Point mutations in a minibinder against an unannotated Rhodoluna protein

The target is an unannotated protein from Rhodoluna, or possibly one domain of it.

Target sequence: MKIARRYLGCVALVSCLPILTSPAAQAVNAPLPMLSFASPLEPPIKLINQYRQPNSDYSAGHRGVDYLAKIGQKVLSPADGQVWFSGKVVNRYLISISHAGNYLSEFEPLCSDLKKGERVSKGQEIGRVCSADASYVPHCETATCLHFSLRNSGSYLSPLVLIGELNPSRLLPLEN

Starting binder sequence: QSIEARIEAMIRRSLRERGGKFTAAELEEAQKDPRVAQVLARMEAEGKIWFDAEEEALRAVKQ

This is the structural model for those sequences.
């Protein structure tokens, strides 16, 4: 959790002006909104592959988490945002969504009618898990999976860092 | 040299000529040839190219 240790520290500079000095001081007294993610799938949720910091191999398949999924399963936006990319890449469809704080979420394989520039709300259906072409190397060997990756200002991190809704005791063991 | 290797060499040359990337539109046009599409899928599976969603481009991995 790289940024969790700074939640209260970031407001020290602008934060704790006396409440009675101005409306801005009252705004600073409100909890600062933090980006949090809802799960992109409805329960039950099964994590198949955890995020792992790859060495120097860079592809969407190496820098995210994989959830067990079914063809046609609804995928939900994890937060308010705007579609950044929606289309076919090589052999599968994917969508990416920009969120506050310079976050970019990505989902594949996912078929969507949404187009670049469309706004989405947290929990809004953004598409459904769909088949990829035969040449696609699935993230799960024997099952359909939804791959979910997250970038912040260009750097990958686990999307689970922002999901406060997951209960670790409800996660199934990795099957590989 | 196999035909697939020749196509890969042409793809690599075309990427170099375009600053190391294909835009999403250029990728769509290139994939109209099924032999190019097959080689692109193999190159991606081998980690030689990757899609940068932030840039909306298919990029070469530096060698």
């Amino acid at each position: 959790m790289k940024i969790a240790r700074r939640y209260l520290g970031c407001v020290a500079l602008v934060s704790c002006l006396p409440i009675l000095t101005s409306p801005a001081a009252q705004a600073v007294n409100a909890p600062l909104p933090m980006l949090s993610f809802a799960s992109p799938l409805e329960p039950p949720i099964k994590l198949i592959n955890q995020y792992r910091q790859p060495n120097s191999d860079y592809s969407a398949g190496h820098r995210g988490v994989d959830y067990l999924a079914k063809i046609g399963q609804k995928v939900l936006s994890p937060a308010d945002g705007q579609v950044w990319f929606s289309g076919k890449v090589v052999n599968r469809y994917l969508i990416s969504i920009s969120h506050a704080g310079n976050y970019l979420s990505e989902f594949e394989p996912l078929c969507s009618d949404l187009k670049k520039g469309e706004r989405v709300s947290k929990g809004q259906e953004i598409g459904r898990v769909c088949s990829a072409d035969a040449s696609y190397v699935p993230h799960c060997e024997t099952a359909t999976c939804l791959h979910f990756s997250l970038r912040n200002s260009g750097s990958y991190l686990s999307p689970l860092v922002l999901i406060g809704e997951l209960n670790p005791s409800r996660l199934l063991p990795l099957e590989n | 040299q196999s035909i697939e290797a020749r196509i890969e060499a042409m793809i690599r040359r075309s990427l170099r000529e375009r600053g190391g990337k294909f835009t999403a539109a250029e990728l769509e046009e290139a994939q109209k040839d099924p032999r190019v599409a097959q080689v692109l899928a193999r190159m991606e599976a081998e980690g030689k190219i990757w899609f940068d969603a932030e840039e909306e481009a298919l990029r070469a991995v530096k060698q």

All structures and binding effects described here are computed predictions, and none is a laboratory measurement.

Trial 1 puts lysine in place of Arg18 in the binder's first helix. Predicted binding is essentially unchanged from the starting design, which serves as the reference until a mutation betters it. Neither side chain makes lasting contact with the target, which probably explains the indifference. Arg18 stays.

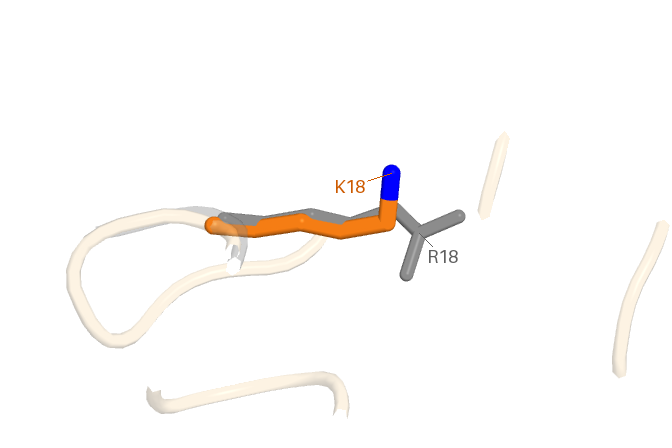
Lysine (orange) in place of Arg18 (gray), with the old binder laid onto the new pose and no target residue, otherwise blue, near enough to draw. The close-ups each come from a single predicted structure, whose polar contacts are dashed; the text counts only contacts that most of the models share.

Trial 2 tries methionine in place of Leu58 in the binder's third strand, and the calculation has no clear preference. Leucine grazes target Val90, while methionine grazes both Val89 and Val90. One marginal hydrophobic contact seems as good as another, and the reference stands.

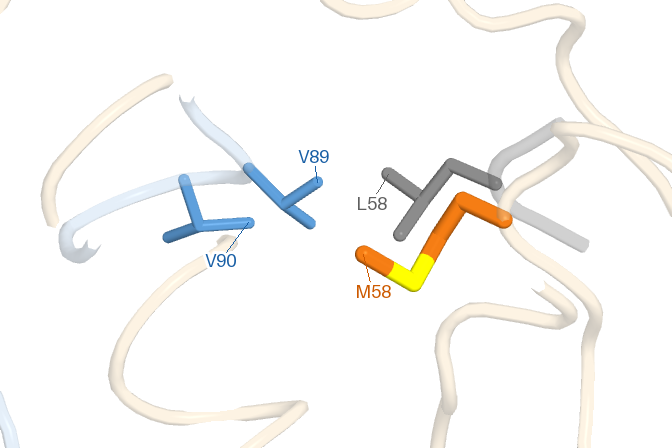
Methionine in place of Leu58, with target Val89 and Val90.

In trial 3, methionine in place of Gln31 in the binder's second helix is predicted to be tolerated, without a gain. Glutamine rests against target Val90 and hydrogen bonds to its backbone. Methionine keeps only the packing, and binder Ala53 loses contact with target Glu106. Nonpolar contact with the valine may offset these losses. Gln31 is retained.

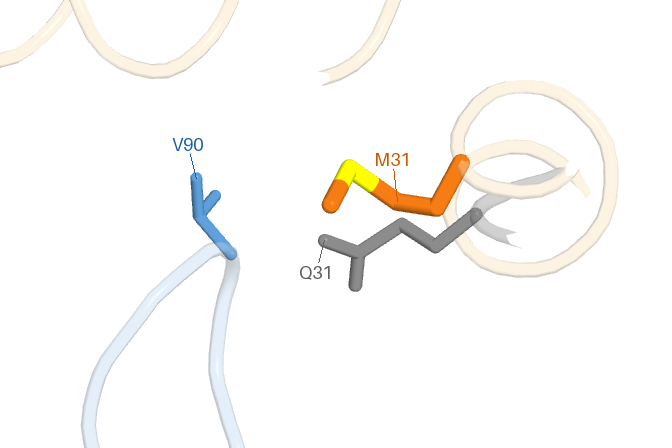
Methionine in place of Gln31, with target Val90.

Trial 4, aspartate in place of Glu44 in the binder's third helix, leaves predicted binding about level. Both acids form a salt bridge with target Arg92, so this pairing appears to accommodate a shorter side chain. The reference keeps glutamate.

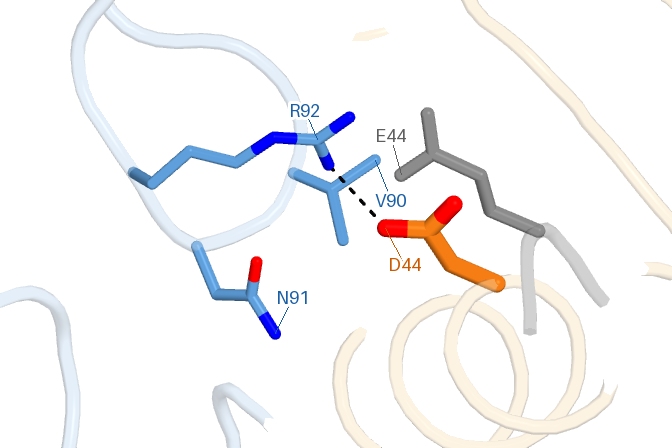
Aspartate in place of Glu44, with target Val90, Asn91 and Arg92.

Trial 5 puts valine in place of Phe51 in the binder's second strand, for a large predicted loss. The phenyl ring lies against a hydrophobic patch formed by target Phe85, Val89 and Leu94, whereas the valine variant cannot be placed reliably on the target. Valine is also nonpolar but is probably too small to span the patch. Phe51 stays.

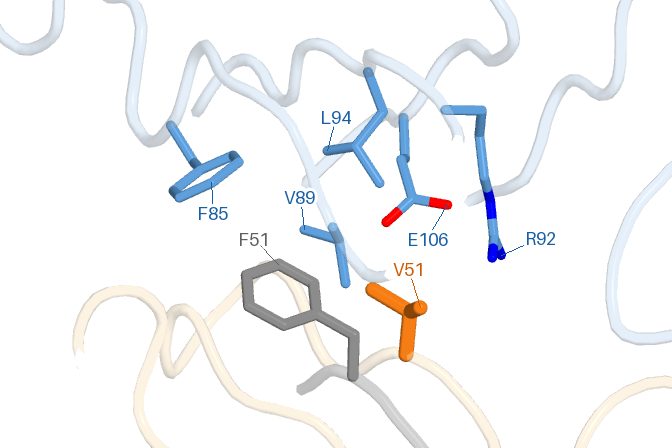
Valine in place of Phe51, with target Phe85, Val89, Arg92, Leu94 and Glu106.

In trial 6, lysine in place of Glu56 in a binder loop is strongly disfavored by the calculation. Glutamate leans on target Phe85 and forms a salt bridge with target Lys116. The variant has no dependable bound structure, but reversing the charge plausibly turns attraction to Lys116 into repulsion. The mutation is dropped.

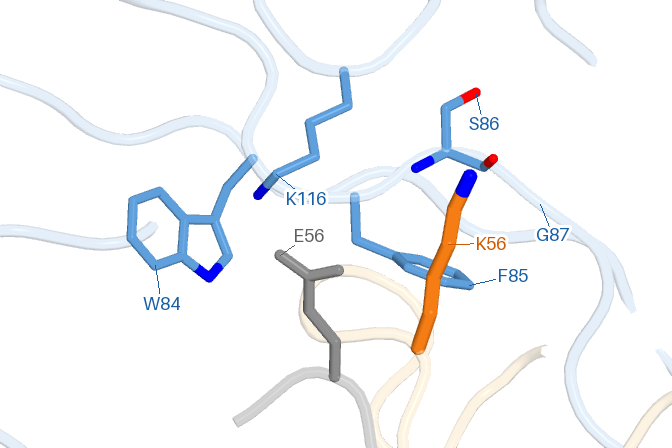
Lysine in place of Glu56, laid onto the earlier pose, with target Trp84, Phe85 and Lys116.

Trial 7, glutamate in place of binder Gln31, is predicted to impair binding. The glutamine amide can donate a hydrogen bond to the backbone of target Val90. Glutamate has a similar shape but lacks that donor, and the variant's position on the target is uncertain. Since methionine also lacks the donor and is tolerated, the likelier problem is a charge beside the nonpolar valine. The reference is unchanged.

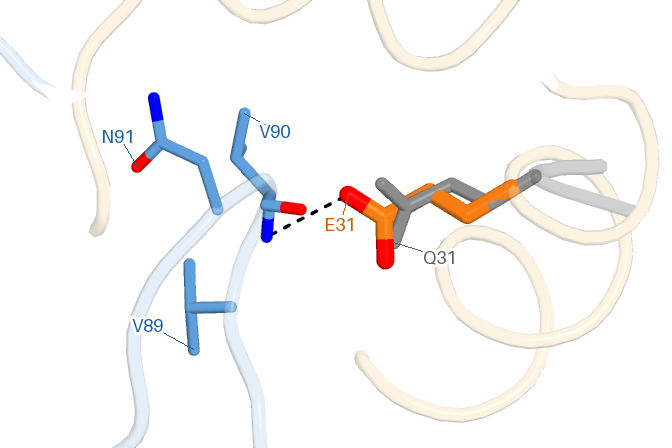
Glutamate in place of Gln31, with target Val89, Val90 and Asn91.

Trial 8 places phenylalanine in place of binder Leu58 and gives a predicted loss. Leucine only brushes target Val90, and with phenylalanine no convincing complex emerges. A rigid ring may fit poorly where leucine and flexible methionine are both accepted, although no contact shows this. Leu58 stays.

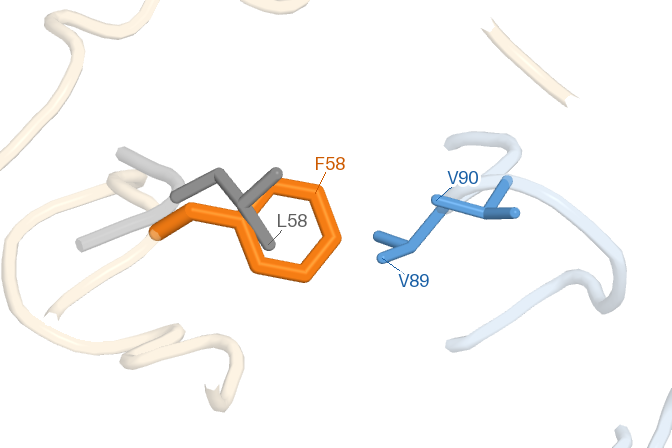
Phenylalanine in place of Leu58, with target Val89 and Val90.

In trial 9, phenylalanine in place of Glu54 in the binder loop is predicted to be very damaging. Glutamate lies along target Arg151 and forms a salt bridge with it, while its backbone hydrogen bonds to target Trp84. The variant finds no reliable binding position. Losing the charge pair, adding aromatic bulk, or both could be responsible, and Glu54 is kept.

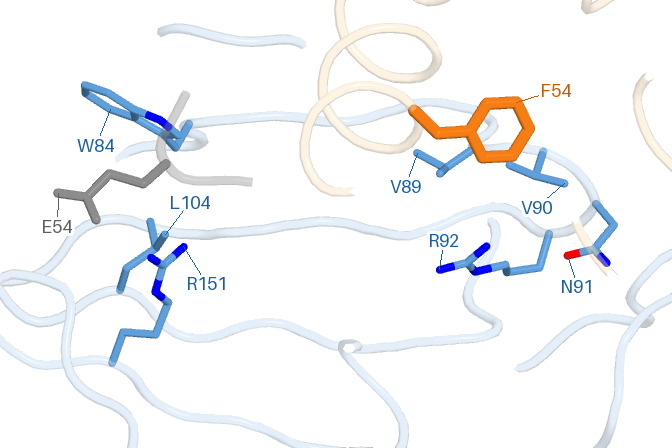
Phenylalanine in place of Glu54, laid onto the earlier pose, with target residues including Trp84, Leu104 and Arg151.

Trial 10 puts proline in place of binder Glu56, for a large predicted gain. Proline keeps the packing against target Phe85 and gives up the salt bridge with Lys116. Elsewhere, binder Ala24 now meets target Phe85, and binder Leu40 meets target Val90. Binder Gln31 gains a hydrogen bond to the backbone of target Lys88 while ceasing to pack against Val90, and binder Ala53 loses its backbone bond to target Trp84.

Proline restricts the backbone and offers a nonpolar ring that suits an aromatic neighbour. It may hold the loop in a shape that seats the rest of the binder better. This variant becomes the reference.

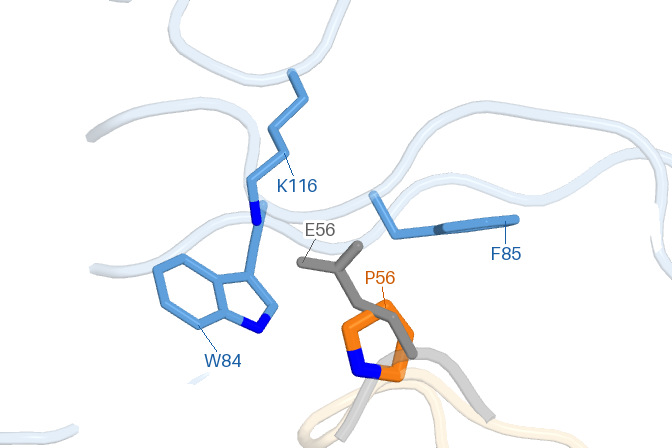
Proline in place of Glu56, with target Trp84, Phe85 and Lys116.

Trial 11, asparagine in place of binder Glu54, is predicted to impair binding severely. In the new reference, glutamate touches target Leu104 and retains its backbone bond to Trp84 and salt bridge with Arg151. No trustworthy complex is obtained with asparagine. A small polar residue and a large aromatic one are now both disfavored here, suggesting that glutamate's charge, and perhaps its reach, matters. The mutation is discarded.

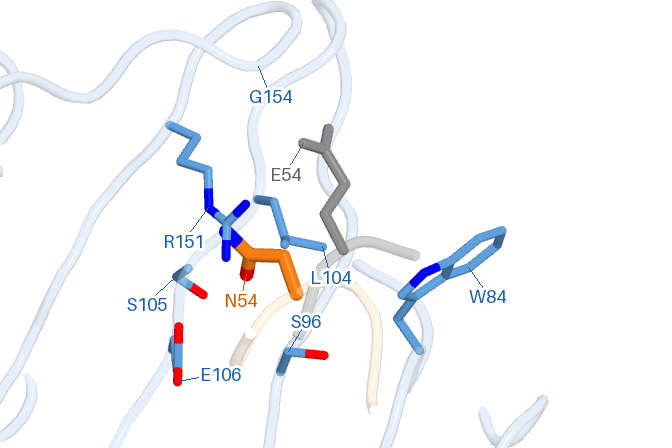
Asparagine in place of Glu54, laid onto the earlier pose, with target residues including Trp84, Leu104 and Arg151.

In trial 12, arginine in place of Val61, near the binder's C-terminus, is heavily disfavored by the calculation. Either residue sits against target Tyr58, so the local contact does not explain the result. Farther away, binder Ala24 and Leu40 part from target Phe85 and Val90, respectively, and binder Ala53 loses the backbone hydrogen bond it makes to target Ser96 in the reference. The long, charged side chain may shift how the whole binder sits. Val61 stays.

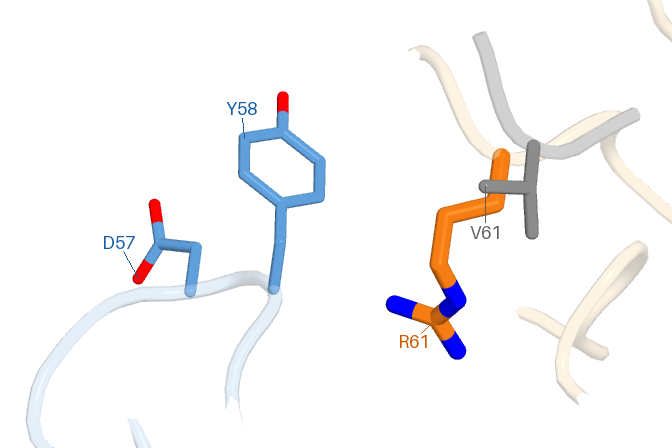
Arginine in place of Val61, with target Asp57 and Tyr58.

Trial 13 tries leucine in place of binder Gln31, and the predicted loss is large. Leucine lies against target Lys88 and Val90 but cannot reproduce glutamine's hydrogen bonds to their backbone. The contacts of binder Leu40 with target Val90 and binder Ala53 with target Ser96 also disappear. Methionine's earlier tolerance may reflect its unbranched shape, or the amide may matter more now that it also reaches Lys88. The reference keeps glutamine.

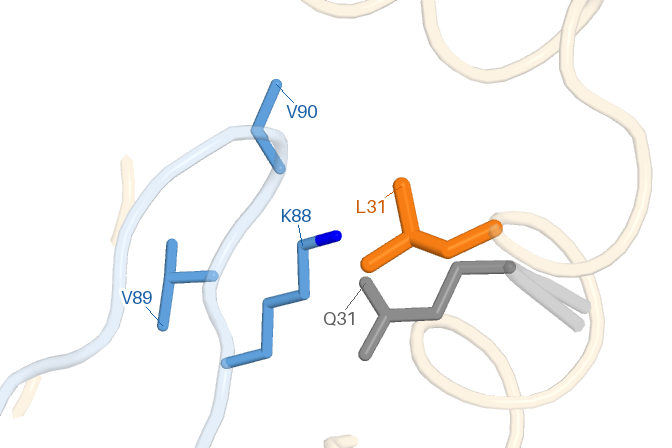
Leucine in place of Gln31, with target Lys88, Val89 and Val90.

In trial 14, alanine in place of binder Pro56 is predicted to be highly damaging. Alanine still touches target Phe85, but binder Gln31 trades its bond to target Lys88 for its former packing against Val90. Binder Leu40 leaves target Val90, and binder Ala53 loses its bond to target Ser96. This partial reversal suggests that proline's benefit comes from its ring and backbone constraint more than from simply removing glutamate. Pro56 is retained.

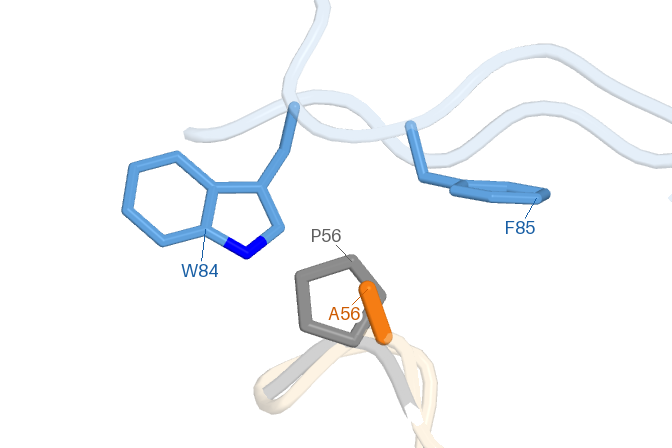
Alanine in place of Pro56, with target Trp84 and Phe85.

Trial 15, arginine in place of Ala37 in the binder's third helix, is predicted to improve binding. Alanine scarcely reaches target Val90, while arginine comes close to the like charge of target Lys88. That would ordinarily be unfavorable, so the contacts do not account for the gain. The variant, carrying both Arg37 and Pro56, becomes the reference.

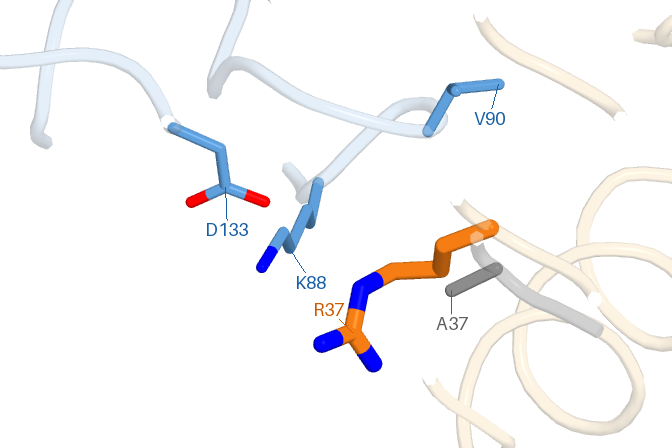
Arginine in place of Ala37, with target Lys88, Val90 and Asp133.

Trial 16 puts tryptophan in place of binder Gln31, which the calculation strongly disfavors. Glutamine bonds to the backbone of target Lys88 and Val90, whereas the variant has no well-defined placement. The bulky indole probably cannot match the geometry of the slender amide. Gln31 stays.

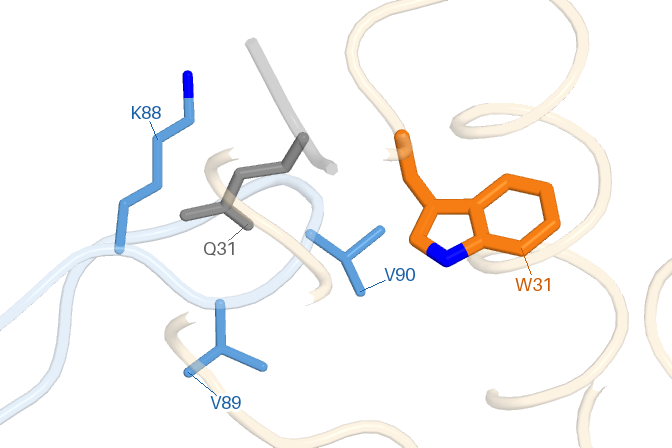
Tryptophan in place of Gln31, with target Lys88, Val89 and Val90.

In trial 17, glutamate in place of Ala41 in the binder's third helix brings a predicted loss. Alanine only skims target Val90, Asn91 and Ser135. Glutamate packs against Val90 and Asn91 and hydrogen bonds to Ser135, but it also brings negative charge near target Asp133. Repulsion and the cost of shielding a carboxylate from water may outweigh the added contacts. The mutation is not kept.

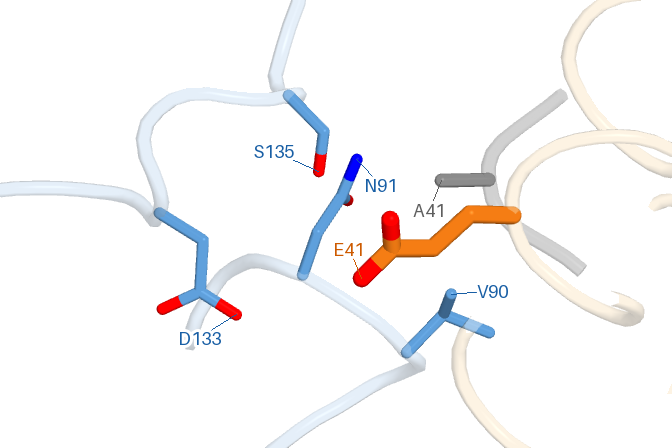
Glutamate in place of Ala41, with target Val90, Asn91, Asp133 and Ser135.

Trial 18, lysine in place of binder Gln31, is predicted to impair binding sharply. Glutamine's bonds to the backbone of target Lys88 and Val90 give way to a complex too uncertain to interpret. Lysine can donate hydrogen bonds, but its length and positive charge near Lys88 may make it a poor substitute for a neutral amide. The reference stands.

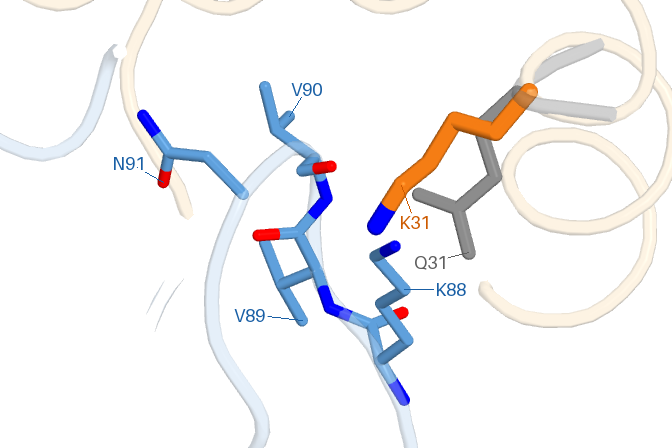
Lysine in place of Gln31, laid onto the earlier pose, with target Lys88, Val89, Val90 and Asn91.

The best design overall comes from trial 15, with proline in place of Glu56 and arginine in place of Ala37. The calculation favors it far above the starting design and models its interface with confidence.

Final binder sequence: QSIEARIEAMIRRSLRERGGKFTAAELEEAQKDPRVRQVLARMEAEGKIWFDAEEPALRAVKQ

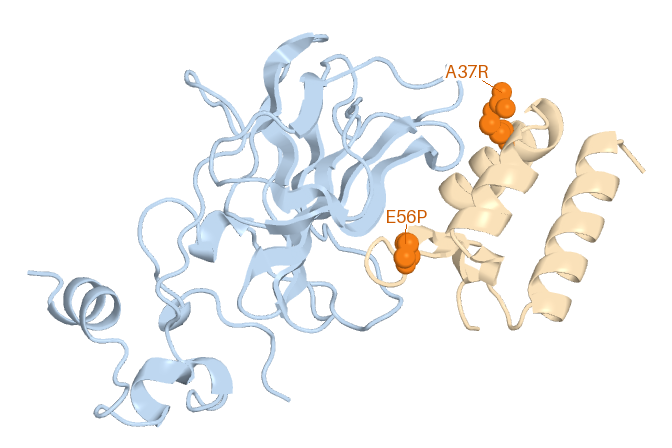
The final complex, with the target pale blue, the binder pale orange and the mutated side chains Arg37 and Pro56 as orange spheres.

Against this target, the predictions favor a binder that covers the hydrophobic surface of target Phe85, Val89, Val90 and Leu94. A large aromatic side chain at binder position 51 appears central, with Ala24, Leu27 and Leu40 adding nonpolar contacts. Proline is preferred at binder position 56, against target Phe85, even at the price of a salt bridge.

Around that patch, the predictions favor glutamine at binder position 31 to bond with the backbone of target Lys88 and Val90, and glutamate at 54 to pair with target Arg151 alongside binder Asp52. Either acid serves at binder position 44, opposite target Arg92, at least in the starting design. Arginine is favored over alanine at 37, for unclear reasons.

On the binder, the calculations argue against shrinking Phe51, removing the acid at 54, and placing lysine or alanine at 56. They also disfavor leucine, tryptophan or a charge at 31, phenylalanine at 58, arginine at 61 beside target Tyr58, and glutamate at 41 near target Asp133.